Mutations in a minibinder against a MarR family regulator

The target was a DNA-binding transcriptional regulator of the MarR family from Betaproteobacteria.

Target sequence: MQGFFRSYLSVYRPLIQALNQLLQPHELSYSLWQVMLYAQEHAHASLVEISQYYGIEKPGVTRRVQRLEELGYLSCVPGNDRREKSVALTEQGQRVYSECRVKITALEQGVTAGIDVRALEQTAAVFRQLLGNLK

Starting sequence of the 94-residue minibinder: SRALRRAARKIRRLMREVRRALRRGDDNDAYDYFQDILWRVRKMRREGGGGEARRVARILLRELLRLVLRHARETNDYAIARFFIERTQKALRE

In silico complex, binder last:
């Protein structure tokens, strides 16, 4: 790993740790947050859609959904396909989402402070291209 | 009580999952299982109706602490372990 992948990996673990610590007061983790984020952005979030979007195997999505239901943040809702379970944020889940969103935005602003916005945009574009190449 | 024993068994199963996730370097699963344990211990204390539930919760938290400390010592990986240790110690003080 000549430097590029190592550089990415050296940021990934501390970033996930910071997110997990930020989410902990709400009994959340980054992986649980991903499910809430998808459900906030998509009105009829199916477990299959969440699995495909994040590349998480279906049993892992089911476990996370069950956990969020136990916490009171997620509930089942009618979907477009009766063969697929769909979920949505509860009112409590929406409040927790909003609180965490503020904190995550502040973390992002703090971590990226002093970095040229063009460099951040270019880096994001590189990641999108890398993701396309890994498909 | 029967409910308390059932809750303790579930929490101990989750501790094995934390250990497995830590050993394979899966920080996301380790965080998930660890938070699940803390939530269930707090629930046990709130809903258990007395001193026995609090004693069992303390025993379980001490088991969790020993597990995380052992992992940190065996691997010299203190990044995730420090967070788990601090959170477990906080839960013990509650």

All structures and effects on binding described here were computed rather than measured, and are at best reasonable estimates.

1. The first candidate carried R87→N in helix 4 of the binder, where the arginine had lain against target Q24 and hydrogen-bonded to it. The predicted result was greatly improved binding, and this candidate became the template for further mutations. N87 hydrogen-bonded to target Q21 as well as Q24, while binder F83 shifted from Q24 toward target Q17 and N20, and binder Y31 reached target I16. The shorter side chain may have let the helices settle together, outweighing a lost salt bridge between binder R42 and target E27.

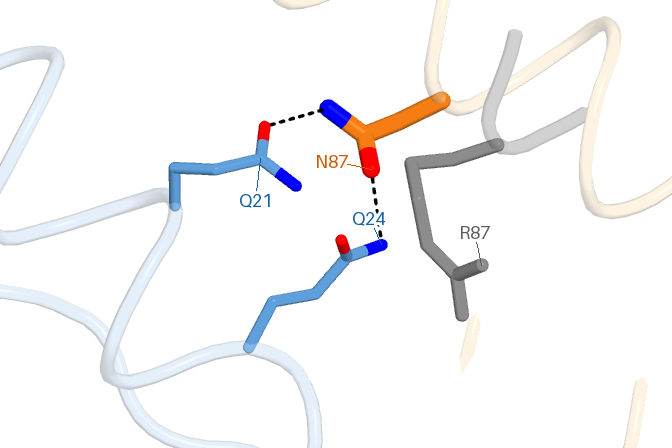
R87→N beside target Q21 and Q24, with the old side chain in gray, the new one in orange and target residues in blue. These views use one predicted model apiece and draw its polar contacts as dashes; the text goes by what most predictions agree on, which may be fewer bonds.

2. D29→L replaced a helix 2 aspartate that formed salt bridges with target R63 and R64. When it was put into the binder, predicted affinity fell sharply, and the template was kept. The candidate could not be placed reliably on the target, which suggested that these arginines needed an acidic partner.

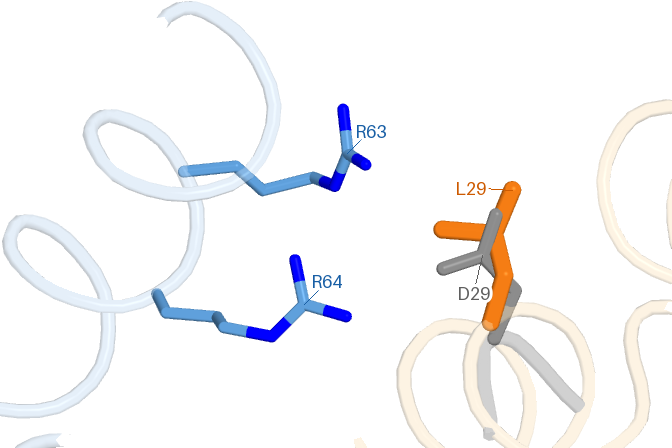
D29→L, shown with target R63 and R64.

3. L38→K altered a helix 2 leucine that only grazed target Q24. Once it was introduced, the design became a weaker binder in the prediction and was set aside. K38 hydrogen-bonded to Q24, and binder R42 regained its salt bridge with target E27, so the contacts did not explain the decline.

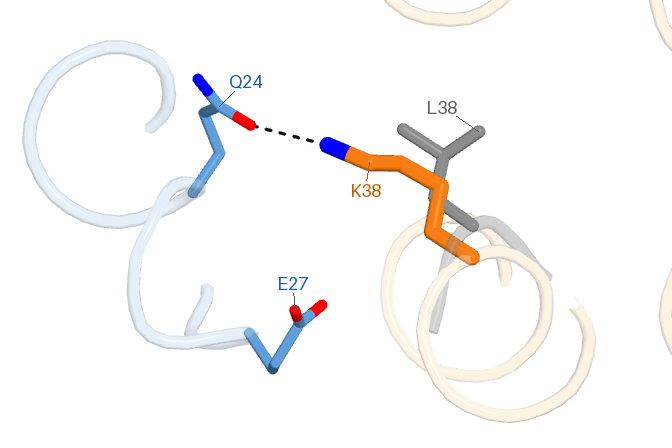
L38→K, shown with target Q24 and E27.

4. In D36→E + I80→F, the helix 2 aspartate had rested against target R67 in a salt bridge, and the helix 4 isoleucine had scarcely reached target R13 and Q17. The computed outcome was improved binding, and both mutations entered the template. E36 kept the interactions with R67, although it approached the like-charged target E70. F80 lay against R13 and made a backbone hydrogen bond with Q17. The larger ring plausibly filled space at the interface, but neither mutation was tested alone.

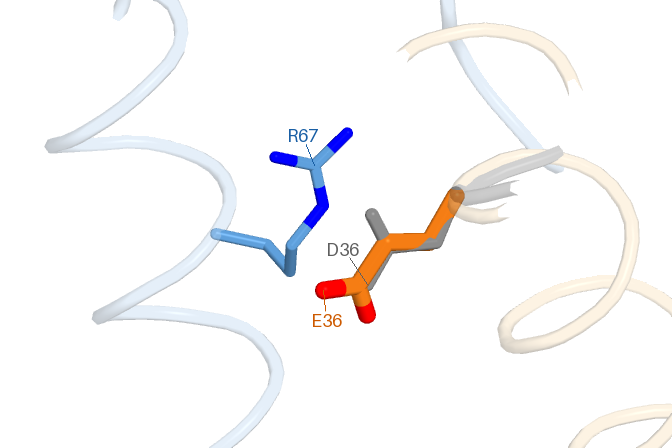
D36→E, shown with target R67.

5. E36→L removed the new glutamate, which paired with target R67 and sat near target E70. With leucine in its place, modelled affinity fell, so the template retained E36. L36 still touched R67 but could form no salt bridge, and a new hydrogen bond from binder Y31 to target Q17 did not compensate. Attraction to R67 apparently mattered more than repulsion from E70.

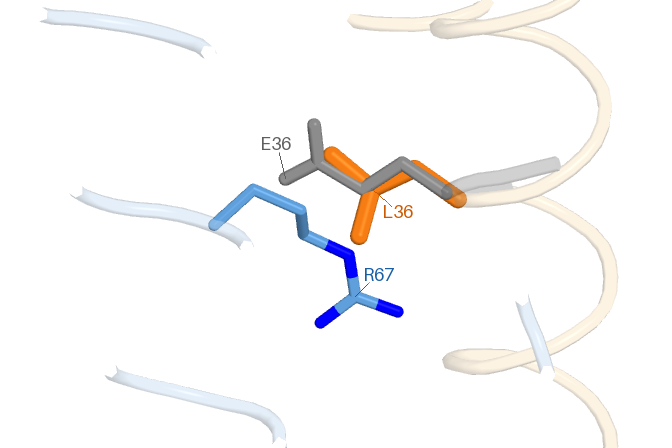
E36→L, shown with target R67.

6. N87→H changed the helix 4 asparagine, which in this template hydrogen-bonded only to target Q21. The candidate was predicted to be neither a tighter nor a weaker binder, and N87 stayed. Histidine preserved that bond and leaned on target Q21 and Q24, while binder A79 lost its backbone hydrogen bond with target Q17. Either polar side chain seemed to suit these glutamines.

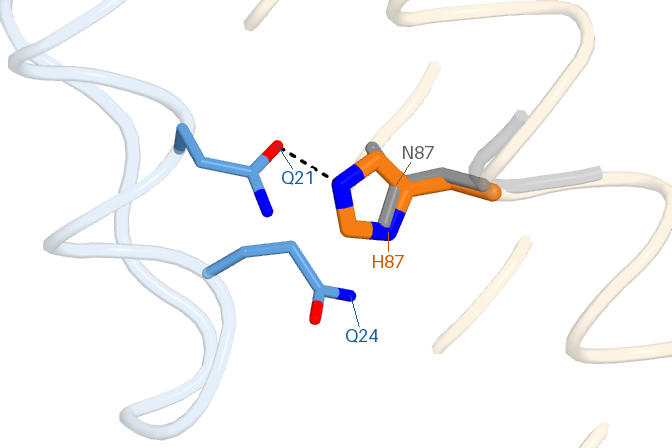
N87→H, shown with target Q21 and Q24.

7. Q35→V replaced a helix 2 glutamine that contacted target Q24 and E27, hydrogen-bonding to E27 and to the backbone of Q24. The net prediction was improved binding, and the candidate became the template. V35 gave up those bonds and nestled against target E27 and L28. A compact nonpolar group probably fitted this loop better, and hydrogen bonds can contribute little when they merely replace bonds to water.

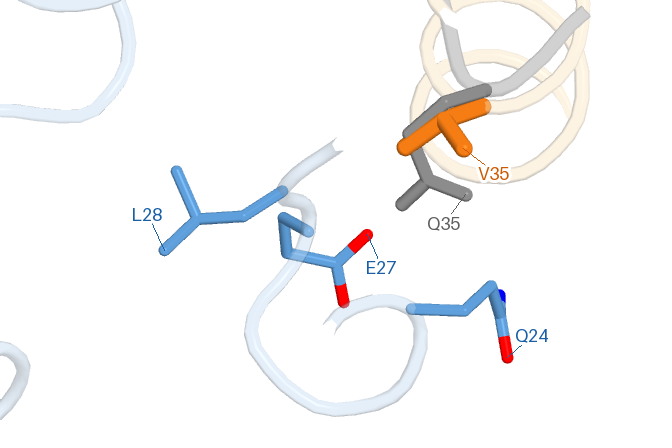
Q35→V, shown with target Q24, E27 and L28.

8. Y33→E + F83→W involved both contacting helices. The tyrosine had lain against target R63 and hydrogen-bonded to it, and the phenylalanine had covered target Q17, N20, Q21 and Q24. When the pair was put in, predicted affinity fell, and neither mutation was kept. E33 hardly reached R63, whereas W83 covered the same patch as before and added a hydrogen bond to Q21. Target Q17 gained contact with binder Y31 but lost its bond to binder A79. Losing the tyrosine's packing or accommodating the bulkier tryptophan could each have been responsible.

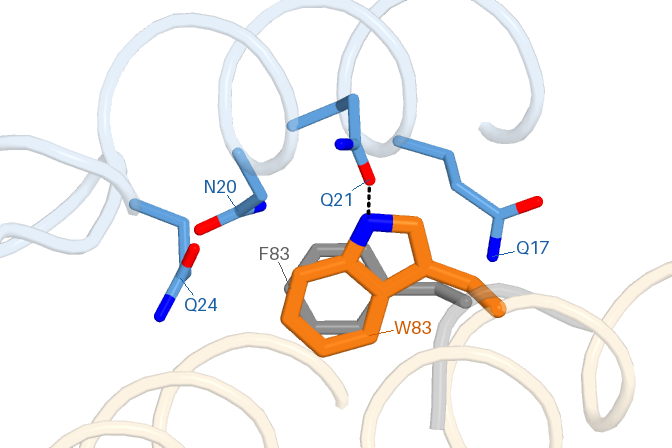
F83→W, shown with target Q17, N20, Q21 and Q24.

9. N28→M + R40→Y lay within helix 2. The asparagine had only brushed target Y12, I16, S31 and R64, while the arginine had formed a salt bridge with target E70 close to the positive target R67. With both introduced, the design was expected to be a weaker binder, and the template stood. M28 contacted target I16 and Y30, and Y40 hydrogen-bonded to E70. The lost charge pair may have outweighed the added packing, though the effects could not be separated.

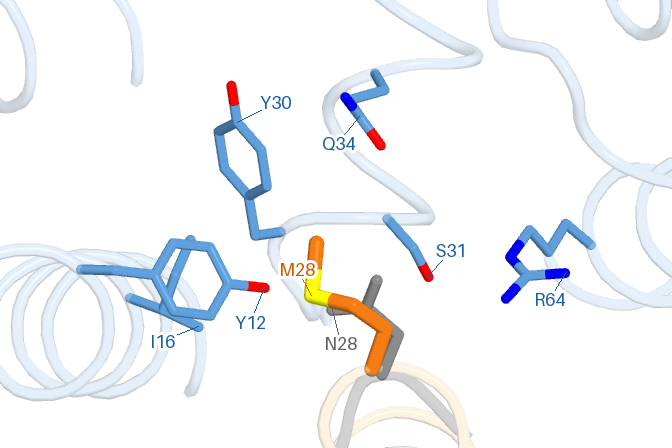
N28→M, shown with target Y12, I16, Y30, S31, Q34 and R64.

10. R40→V changed only that arginine, the partner of target E70 and neighbour of target R67. The computed result was poorer binding, so R40 remained. Valine made no lasting contact with the target, and binder F80 lost its backbone hydrogen bond with target Q17. New links from binder K10 to target E70, and from binder R42 to target Q24 and E27, did not make up the difference. A long, positive side chain thus appeared useful here despite the nearby R67.

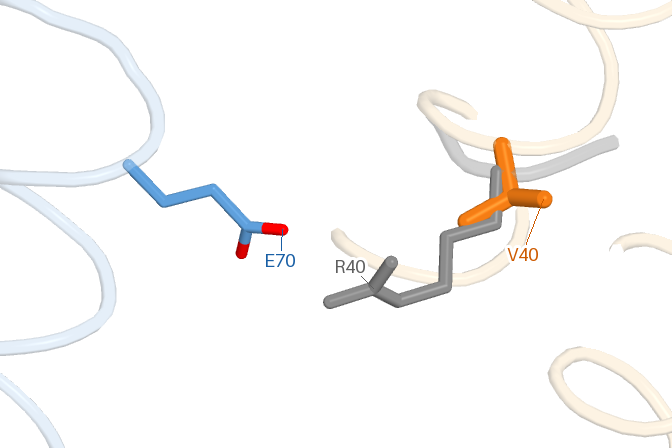
R40→V, shown with target E70.

11. V35→H exchanged the valine that sat against target E27 and L28. With histidine in the binder, predicted affinity dropped, and V35 was retained. H35 touched target Q24, L28 and S29 and hydrogen-bonded to the L28 backbone, while binder A79 lost its bond with target Q17. Like glutamine, histidine was perhaps too large or too polar for this site.

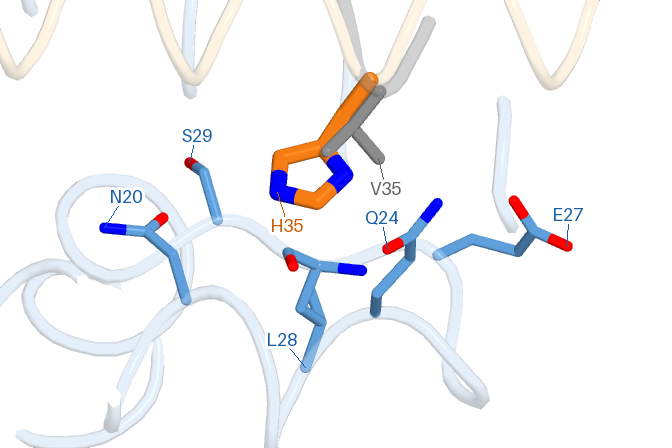
V35→H, shown with target N20, Q24, E27, L28 and S29.

12. N87→H was tried again, now in the template containing V35, where the asparagine still hydrogen-bonded to target Q21. Once it was introduced, the modelled binder was neither tighter nor weaker, and the template was unchanged. H87 again kept the bond and rested on target Q21 and Q24, this time with no loss elsewhere. The extra packing seemed to be worth little.

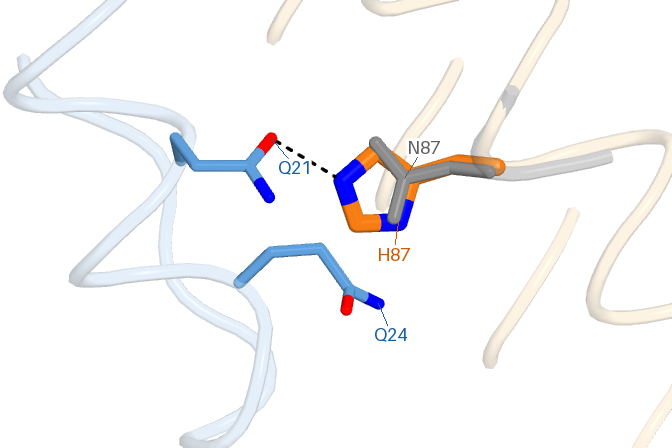
N87→H, shown next to target Q21 and Q24.

13. D27→E lengthened a helix 2 residue that formed a salt bridge with target R13. On balance, predicted binding was unaffected, and D27 stayed. The binder's new glutamate made the same salt bridge, presumably because the flexible arginine could adjust to either length.

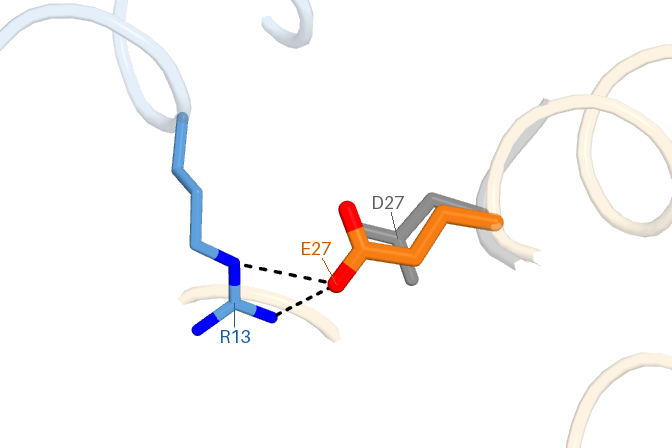
D27→E, shown with target R13.

14. N28→R + E36→K placed positive charges in helix 2. The asparagine had made only glancing contact with target Y12, I16, S31 and R64, and the glutamate had lain against target R67 near target E70. When both were put in, computed affinity fell steeply, and the candidate was dropped. No dependable bound arrangement emerged. Repulsion from target R63, R64 and R67 was a likely cause, although neither mutation could be blamed individually.

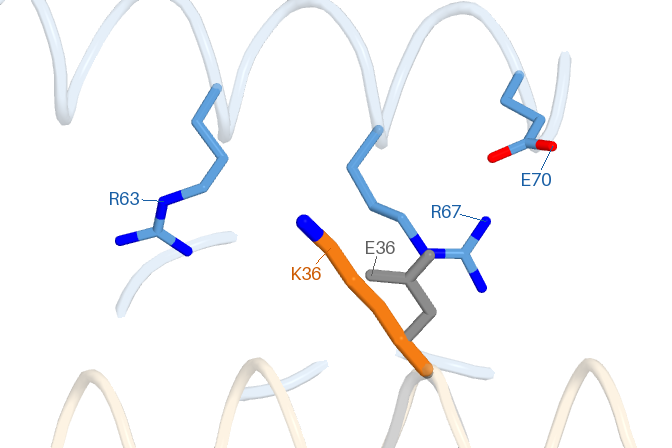
E36→K, with the candidate laid onto the template's pose beside target R63, R67 and E70.

15. D27→T removed the charge through which the aspartate paired with target R13. The resulting design was predicted to bind neither more tightly nor more weakly, and it was not carried forward. T27 had no persistent contact with the target. The salt bridge therefore looked dispensable, possibly because binder D77 also paired with R13.

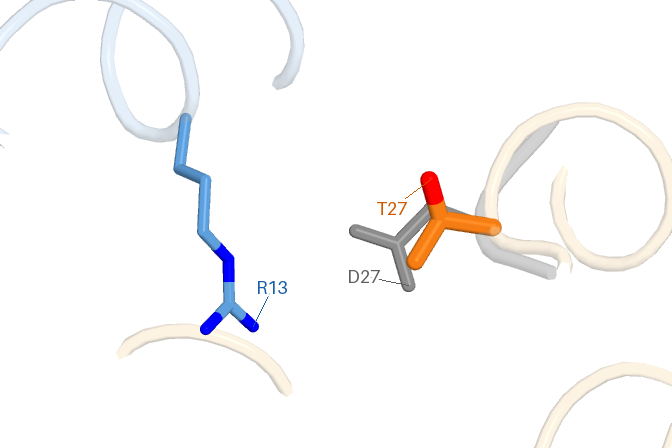
D27→T, shown with target R13.

16. D29→E extended the aspartate that bridged target R63 and R64. The overall prediction was essentially unchanged binding, and the template kept D29. E29 paired with R63 alone. Set beside the leucine candidate, this suggested that keeping a negative charge mattered more than its exact reach.

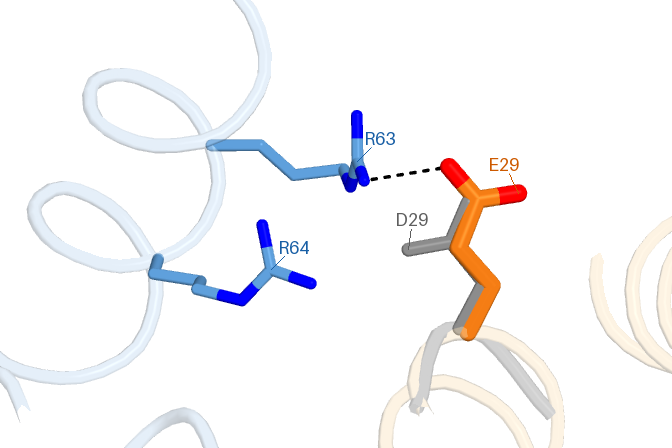
D29→E, shown with target R63 and R64.

The best design overall was candidate 7, which combined Q35→V + D36→E + I80→F + R87→N. It was predicted to bind far better than the starting design, and its interface was modelled with confidence.

Final sequence: SRALRRAARKIRRLMREVRRALRRGDDNDAYDYFVEILWRVRKMRREGGGGEARRVARILLRELLRLVLRHARETNDYAFARFFIENTQKALRE

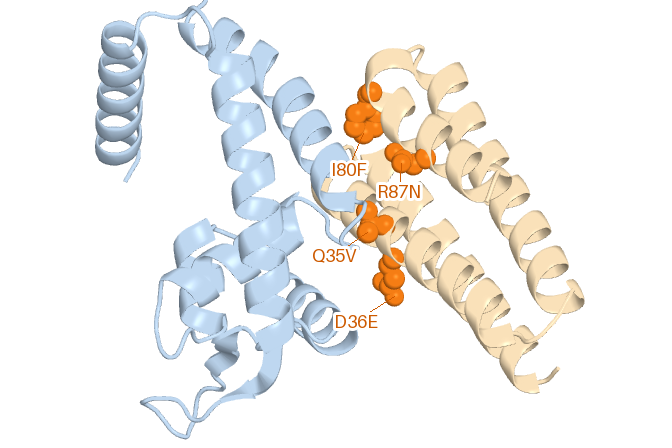
The whole final complex, with the target in pale blue, the binder in pale orange and the side chains that differ from the start as orange spheres.

The predictions favored a binder whose helix 2 presented acidic side chains to target R63, R64 and R67, with aspartate or glutamate at position 29 and glutamate rather than leucine at 36. They also favored a small nonpolar valine at 35 against the target loop, and arginine at 40 opposite target E70. On helix 4, they preferred asparagine or histidine to arginine at 87, facing target Q21 and Q24. Aromatic residues at binder positions 33, 80 and 83 packed against the target in the best design, although these were only varied in paired mutations. Binder Y31, D32, W39, D77 and A79 also made contacts but were never varied, while position 27 tolerated both glutamate and threonine.

The changes most strongly disfavored were leucine in place of the acid at binder position 29 and positive charges at 28 and 36 together. The predictions also argued against larger polar residues at 35, lysine at 38, loss of the arginine at 40, and the combination Y33→E + F83→W. Across the series, matching charge and fitting side-chain size appeared to count for more than adding hydrogen bonds.